# Substitutions in a minibinder against a bacterial cupin domain-containing protein

Target, a bacterial cupin domain-containing protein: MTYTPHEGPPETELQQTETGKRAAGPGWFVVNAREAPWERLEGGGQATLLEPKQHRFEQLGVNVHVLSPGEPSTKYHGESAQEGFLVISGECTLLVEGAERTLRAWDFFHCPAWTHHAIVGAGDGPCAIVMIGHRPDEEIDYPADPAAASYGAAADPPTNSGREAYADWPESAEVAYQEGWLPQVNRG

Starting binder, 66 residues: MSELLDLLTDAELDAAWRRARHPGTFYLDDFVDEVRRAIAARDPDADPEEVTREDMRELMRNPPRR

Predicted complex (target, then binder):
């Protein structure tokens, strides 16, 4: 069998902005999440902005989300794409198909298509979660759920429209990383 | 709010929103980009840059009545 090499993409350089370092092209890059920009939603936590604006990741969406106690990351929903959630630090409540589960560091939630869920920060401090989603992701629903509603995280009425589901949530803003969101790198 | 948004149906706006989704979060700028692409596909003579980030914030806060 003859080896045939494939040519890889070039490195994309990071551009320093007022909120952090962000890649602007389609090539490979490395960025520390503490140095990336974040998008913050008051009452809904904040998540990394890792993807270049004009070159979204084609196959896997990935971010790191940080939730304070009581903050939902999304409205309760199910979607046509598989997701995965790995808790890095802290504690959160998973609302899933009528059940509740407490998740802690190194718990992994496998979320097949159409699994209805929401994740809410819990415990005494921030919860950091790596969130991964398959692309494309072409269908979604937002059903009613009394538990999620108690956190402001359920559509009322139920809908298939994200614009409708999120109409009552506040504006988001791009912000710089704030110390304390993620675990200290020198703990040992 | 830009009149170019009248070129898109509610179904097209919802599809653009779904194309802009990220795991566990929502990025307004990605929604703006997807709406601009949909406008350009609908009317090649339009200037989709006339739809601003502020227009899309207003659309999210004030959805049409059903």
């Amino acid at each position: 069998m003859t080896y045939t090499p494939h040519e890889g993409p070039p490195e994309t350089e990071l551009q320093q902005t007022e909120t952090g370092k962000r890649a602007a092209g389609p090539g490979w890059f490395v960025v520390n999440a503490r140095e990336a920009p974040w998008e913050r939603l008051e009452g809904g936590g904040q998540a990394t902005l890792l993807e270049p604006k004009q070159h979204r990741f084609e196959q896997l969406g990935v971010n790191v989300h940080v939730l304070s106690p009581g903050e939902p990351s999304t409205k309760y929903h199910g979607e046509s794409a598989q997701e995965g959630f790995l808790v890095i630090s802290g504690e959160c409540t998973l609302l899933v198909e009528g059940a509740e589960r407490t998740l802690r560091a190194w718990d992994f939630f496998h979320c097949p298509a159409w699994t209805h869920h929401a994740i809410v920060g819990a415990g005494d401090g921030p919860c950091a979660i790596v969130m991964i989603g398959h692309r494309p992701d072409e269908e979604i629903d937002y059903p009613a759920d009394p538990a999620a509603a108690s956190y402001g995280a359920a559509a009322d009425p139920p809908t298939n429209s994200g614009r409708e589901a999120y109409a009552d949530w506040p504006e988001s803003a791009e912000v710089a990383y704030q110390e304390g969101w993620l675990p200290q790198v020198n703990r040992g | 709010m830009s009149e170019l948004l009248d070129l898109l149906t509610d179904a097209e706006l919802d599809a653009a929103w779904r194309r802009a989704r990220h795991p566990g979060t929502f990025y307004l700028d990605d929604f703006v980009d997807e709406v601009r692409r949909a406008i350009a596909a609908r009317d090649p003579d339009a200037d989709p840059e006339e739809v601003t980030r502020e227009d899309m914030r207003e659309l999210m806060r004030n959805p049409p009545r059903r």

In the starting model, binder helix 2 lies against target G162, R163 and Y166. The following loop reaches target strand residues, including N63, H65 and M131, while helix 4 and the tail meet target E164, A167 and E171.

All structures and binding effects here are computed predictions, not experimental measurements. Each variant is built on and compared with the incumbent, the best design so far. Residues belong to the binder unless labelled as the target's.

## A20L and E34R

The A20L and E34R variant comes out behind in the prediction. A20 in helix 2 and E34 in helix 3 both graze target R56, and the variant has no reliable pose. Added bulk or a positive charge near that arginine could be responsible.

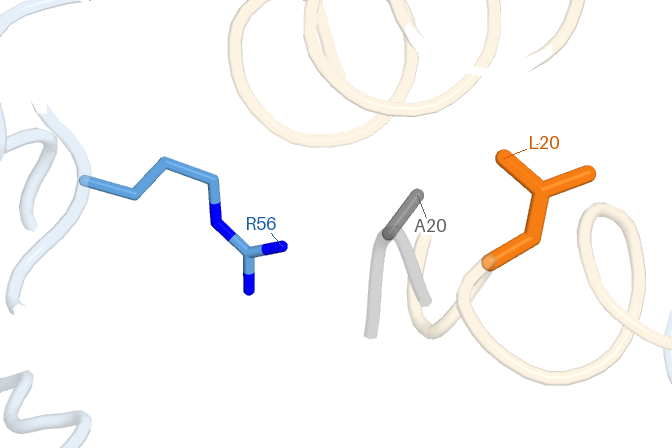
A20L, overlaid on the earlier design's pose near target R56, with the old side chain gray, the new orange and target residues blue. Only one of the repeated predictions is pictured each time, with dashes for its possible hydrogen bonds; the description keeps to bonds found in a majority of the models.

## L28V

L28V leaves predicted binding about level and is not kept. In helix 3, leucine only brushes target E39, and valine brushes target E39 and S172. Elsewhere, binder R53 gains a salt bridge to target E39, while M60 loses its packing against target R163.

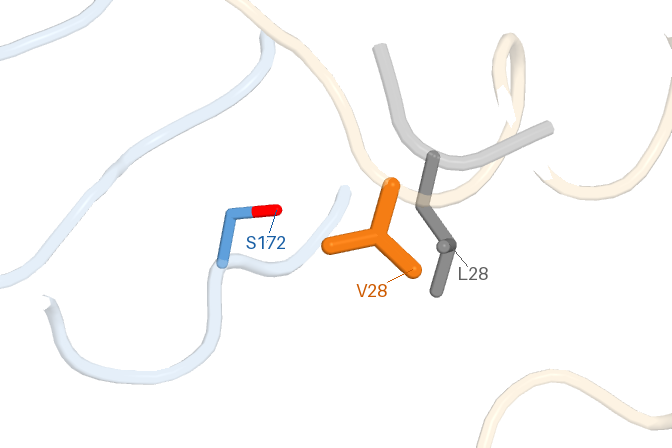
L28V with target S172.

## D10Y

D10Y is predicted to impair binding. D10, in helix 2, holds target R163 through a salt bridge and a backbone hydrogen bond. Tyrosine removes the charge and adds a large ring, and no dependable pose results.

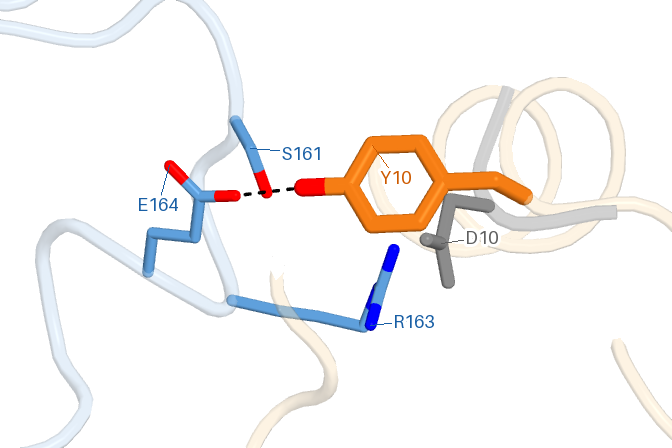
D10Y with target S161, R163 and E164.

## Y27H and R66Q

Together, Y27H and R66Q make little predicted difference and are dropped. Loop residue Y27 rests against target E39 and L49 and hydrogen-bonds to the backbone of target T48. Histidine keeps only target E39, adding a hydrogen bond to it. Terminal Q66 loses arginine's salt bridge to target E164.

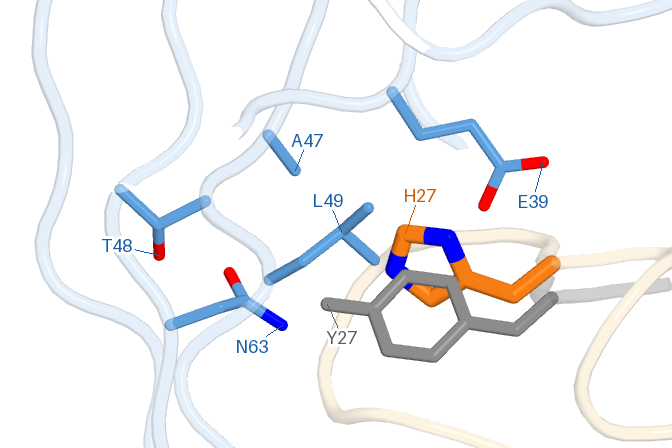
Y27H with target E39, A47, T48, L49 and N63.

## D10Q, D33G and R61M

The calculation disfavors D10Q, D33G and R61M in combination. Glutamine removes the charge facing target R163. D33 in helix 3 and R61 in helix 4 only skim target K53 and A167, respectively. Glycine might loosen its helix, but the pose is too uncertain to identify a cause.

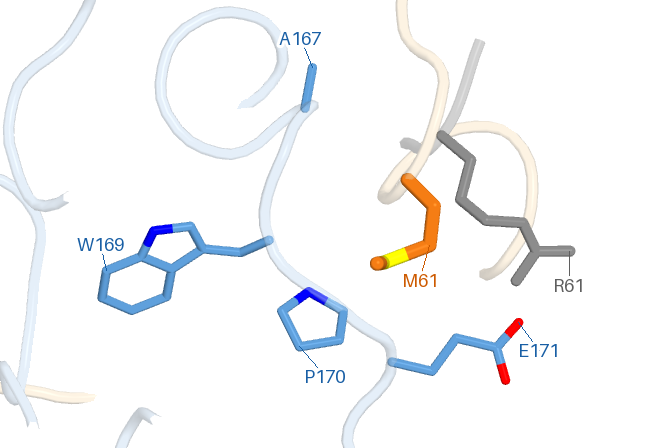
R61M, overlaid on the earlier design's pose, with target A167, W169, P170 and E171.

## W17I, R19D and R21Y

Combining W17I, R19D and R21Y is expected to reduce affinity. In helix 2, W17 sits against target Y142, G162, R163 and Y166, and R19 forms a backbone hydrogen bond with target R56. Loop residue R21 makes salt bridges to target E79 and D137. The variant lacks a convincing pose, and any of these changes could contribute.

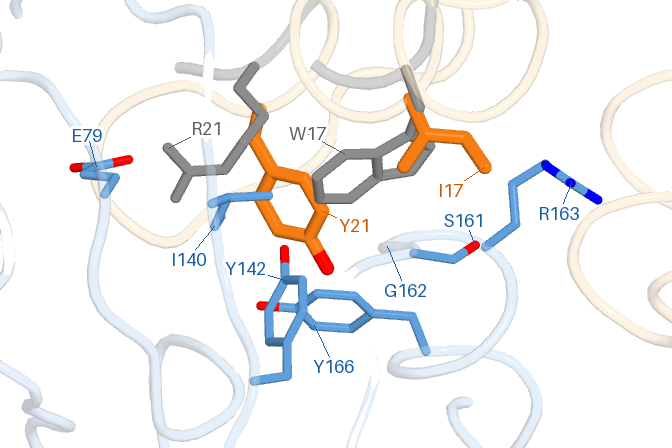
R21Y and W17I, overlaid on the earlier design's pose, with target E79, I140, Y142, R163 and Y166.

## H22Q

H22Q is neutral in the prediction and is not adopted. The loop histidine leans on target E51, whereas glutamine makes only glancing contact with target E51, R56, N63 and R135. A20 gains a backbone hydrogen bond with target R56. The histidine ring appears dispensable.

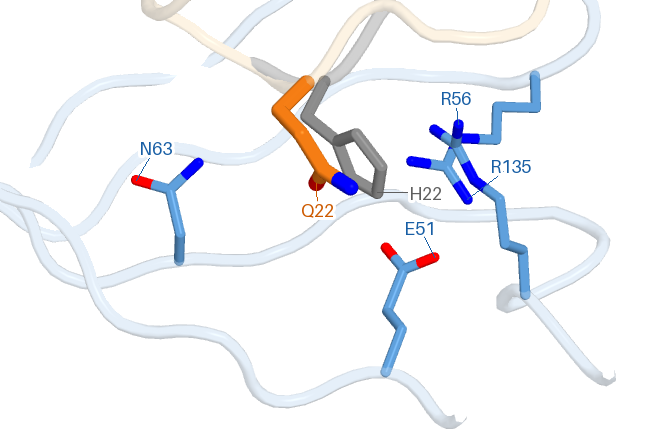
H22Q with target E51, R56, N63 and R135.

## D10A

With D10A, predicted binding is essentially unchanged, and the incumbent stays. Alanine gives up both the salt bridge and the backbone hydrogen bond to target R163. Lost charge alone therefore seems insufficient to explain the tyrosine result, and size may matter more.

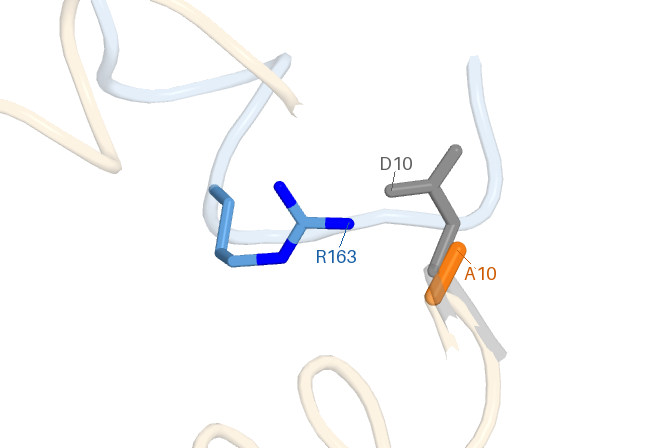
D10A with target R163.

## R21L and R61M

R21L with R61M is predicted to diminish binding, and no reliable pose emerges. Leucine cannot replace R21's salt bridges to target E79 and D137, whereas R61 has only a marginal contact with target A167. This suggests R21 as the cause, although neither substitution is tested alone.

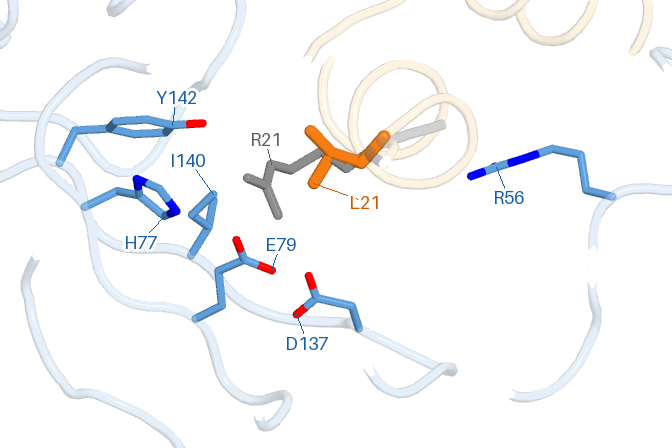
R21L with target R56, E79, D137 and I140.

## L59E

The calculation shows no clear preference for L59E, which is left out. In helix 4, a leucine at the fringe of target R163 becomes a glutamate that forms a salt bridge with it. That arginine already pairs with D10 and D14, so another acid may add little.

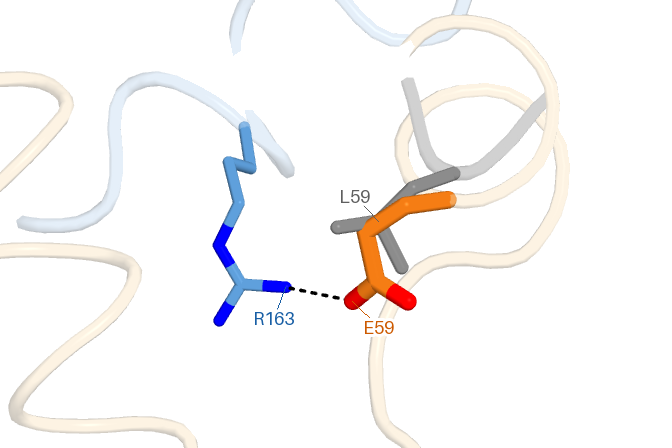
L59E with target R163.

## W17F, H22G and D33L

W17F, H22G and D33L together come out ahead in the prediction and become the incumbent. F17 retains tryptophan's packing against target G162, R163 and Y166 but loses target Y142. G22 gives up the contact with target E51 and may let the loop bend more freely. L33 lies against target K53, which aspartate only skimmed, plausibly using the lysine's aliphatic stem. No single substitution can be credited.

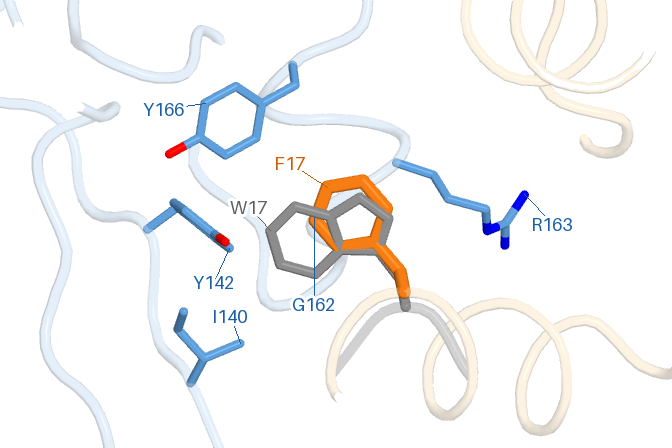
W17F with target I140, Y142, G162, R163 and Y166.

## F17S

F17S is disfavored by the calculation. Serine hardly reaches target G162 and R163 and loses target Y166, probably leaving the surface under the ring uncovered. Elsewhere, Y27 gains a hydrogen bond to target N63, while R37 loses its bonds to target K53 and Q54. F17 stays.

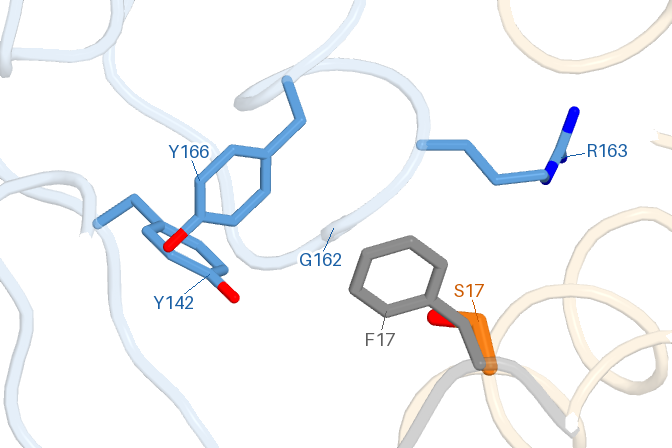
F17S with target Y142, G162, R163 and Y166.

## L28V and R57F

L28V paired with R57F is predicted to improve binding, and both are carried forward. Position 28 remains peripheral. In helix 4, F57 keeps arginine's packing against target E171 but loses the salt bridge to it and a hydrogen bond to the backbone of target W169. Elsewhere, D29 gains a salt bridge to target K53, and Y27 a hydrogen bond to target N63. The earlier neutral result for L28V points toward R57F, though the background has since changed.

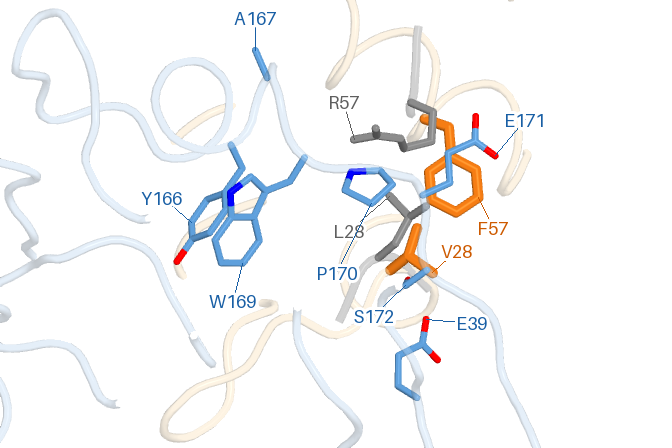
R57F and L28V with target E39, W169, E171 and S172.

## D10L

D10L falls far behind in the prediction. Leucine loses aspartate's salt bridge and backbone hydrogen bond to target R163. L13 also comes away from that arginine, and P63 from target E164 and A167. Since alanine was tolerated in the starting design, the bulkier side chain may be disturbing this end of the interface.

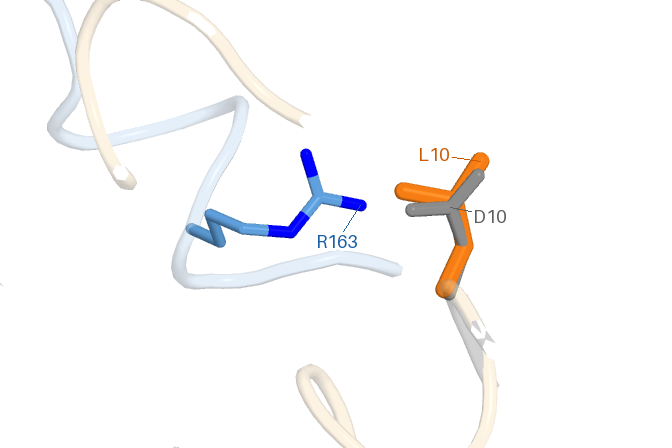
D10L with target R163.

## R18F

R18F neither raises nor lowers expected affinity appreciably, so R18 remains. This helix 2 arginine hydrogen-bonds to the backbone of target E138 and touches target I140. Phenylalanine instead lies along target D137, E138, E139 and I140, apparently an even trade of a polar bond for broader packing.

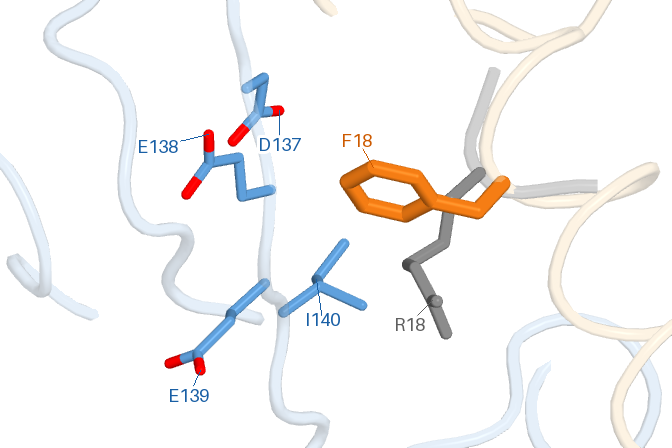
R18F with target D137, E138, E139 and I140.

## M60I

M60I is predicted to boost binding and joins the incumbent. The helix 4 methionine only grazes target R163 and A167, whereas isoleucine settles against target Y166. F57 also gains packing against target S172. The compact, branched side chain probably fits the tyrosine better than flexible methionine does.

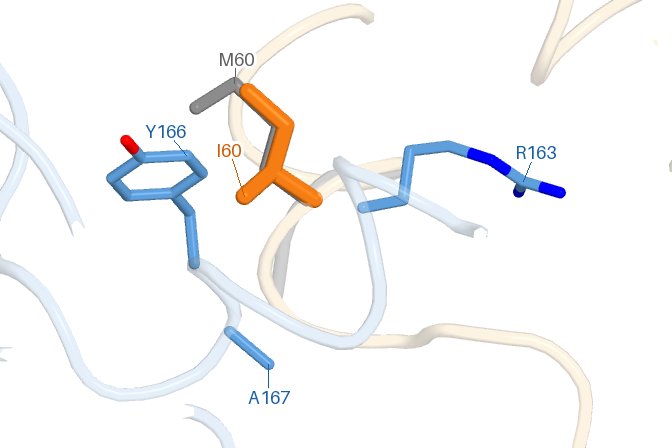
M60I with target R163, Y166 and A167.

## D10E, L33A and F57V

D10E, L33A and F57V together are expected to reduce affinity sharply. E10 preserves both interactions with target R163. A33 loses target K53, as does D29, salt bridge included. V57 touches target P170 and E171 but no longer target S172. Smaller side chains at positions 33 and 57 offer a plausible explanation, but a cost from the longer glutamate cannot be excluded.

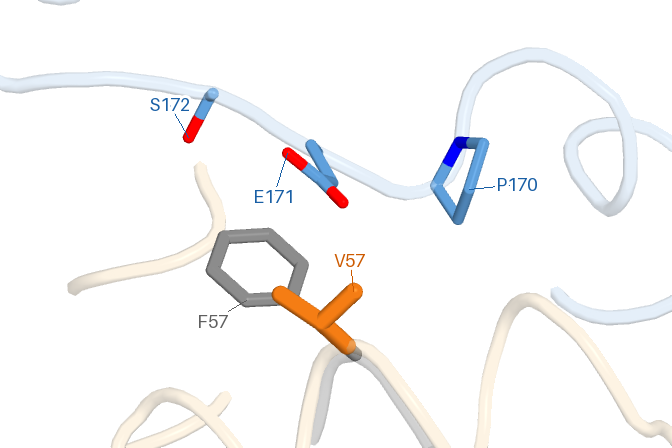
F57V with target P170, E171 and S172.

## The resulting design

The best design carries W17F, H22G, L28V, D33L, R57F and M60I. It comes out far ahead of the start in the prediction, with a confidently modelled interface.

Final binder: MSELLDLLTDAELDAAFRRARGPGTFYVDDFVLEVRRAIAARDPDADPEEVTREDMFELIRNPPRR

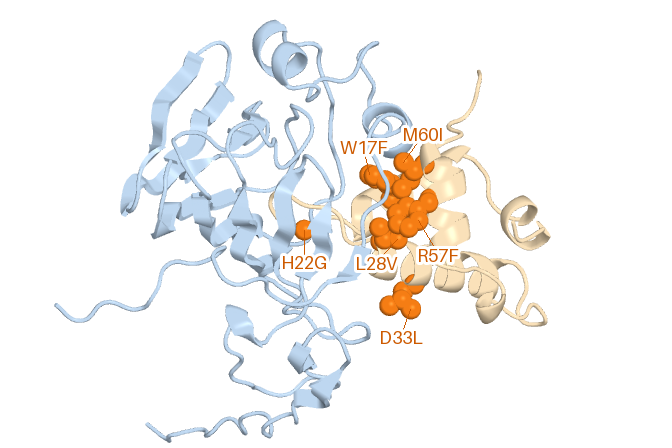
The final complex, with the target pale blue, the binder pale orange and side chains that differ from the start as orange spheres.

## What the target wants from a binder

The predictions favor nonpolar cover around target G162, R163 and Y166, from an aromatic ring at binder position 17 and isoleucine at 60. The best design also places phenylalanine at 57 against target E171 and S172, and leucine at 33 against target K53, although both are tested only alongside other substitutions.

Complementary charges surround this packing. D10 and D14 pair with target R163, R21 with target E79 and D137, and D29 and D30 with target K53 and R56, respectively. In the loop, P23 rests against target M131 and I132, and the backbone at P23 and G24 bonds with target N63 and H65, though neither position is varied. Positions 18, 22, 28 and 59 tolerate the alternatives tried.

The calculations argue against serine at 17, against tyrosine or leucine at 10 and, less directly, against replacing R21 or shrinking positions 33 and 57 together. An extra salt bridge to target R163 brings no clear predicted gain.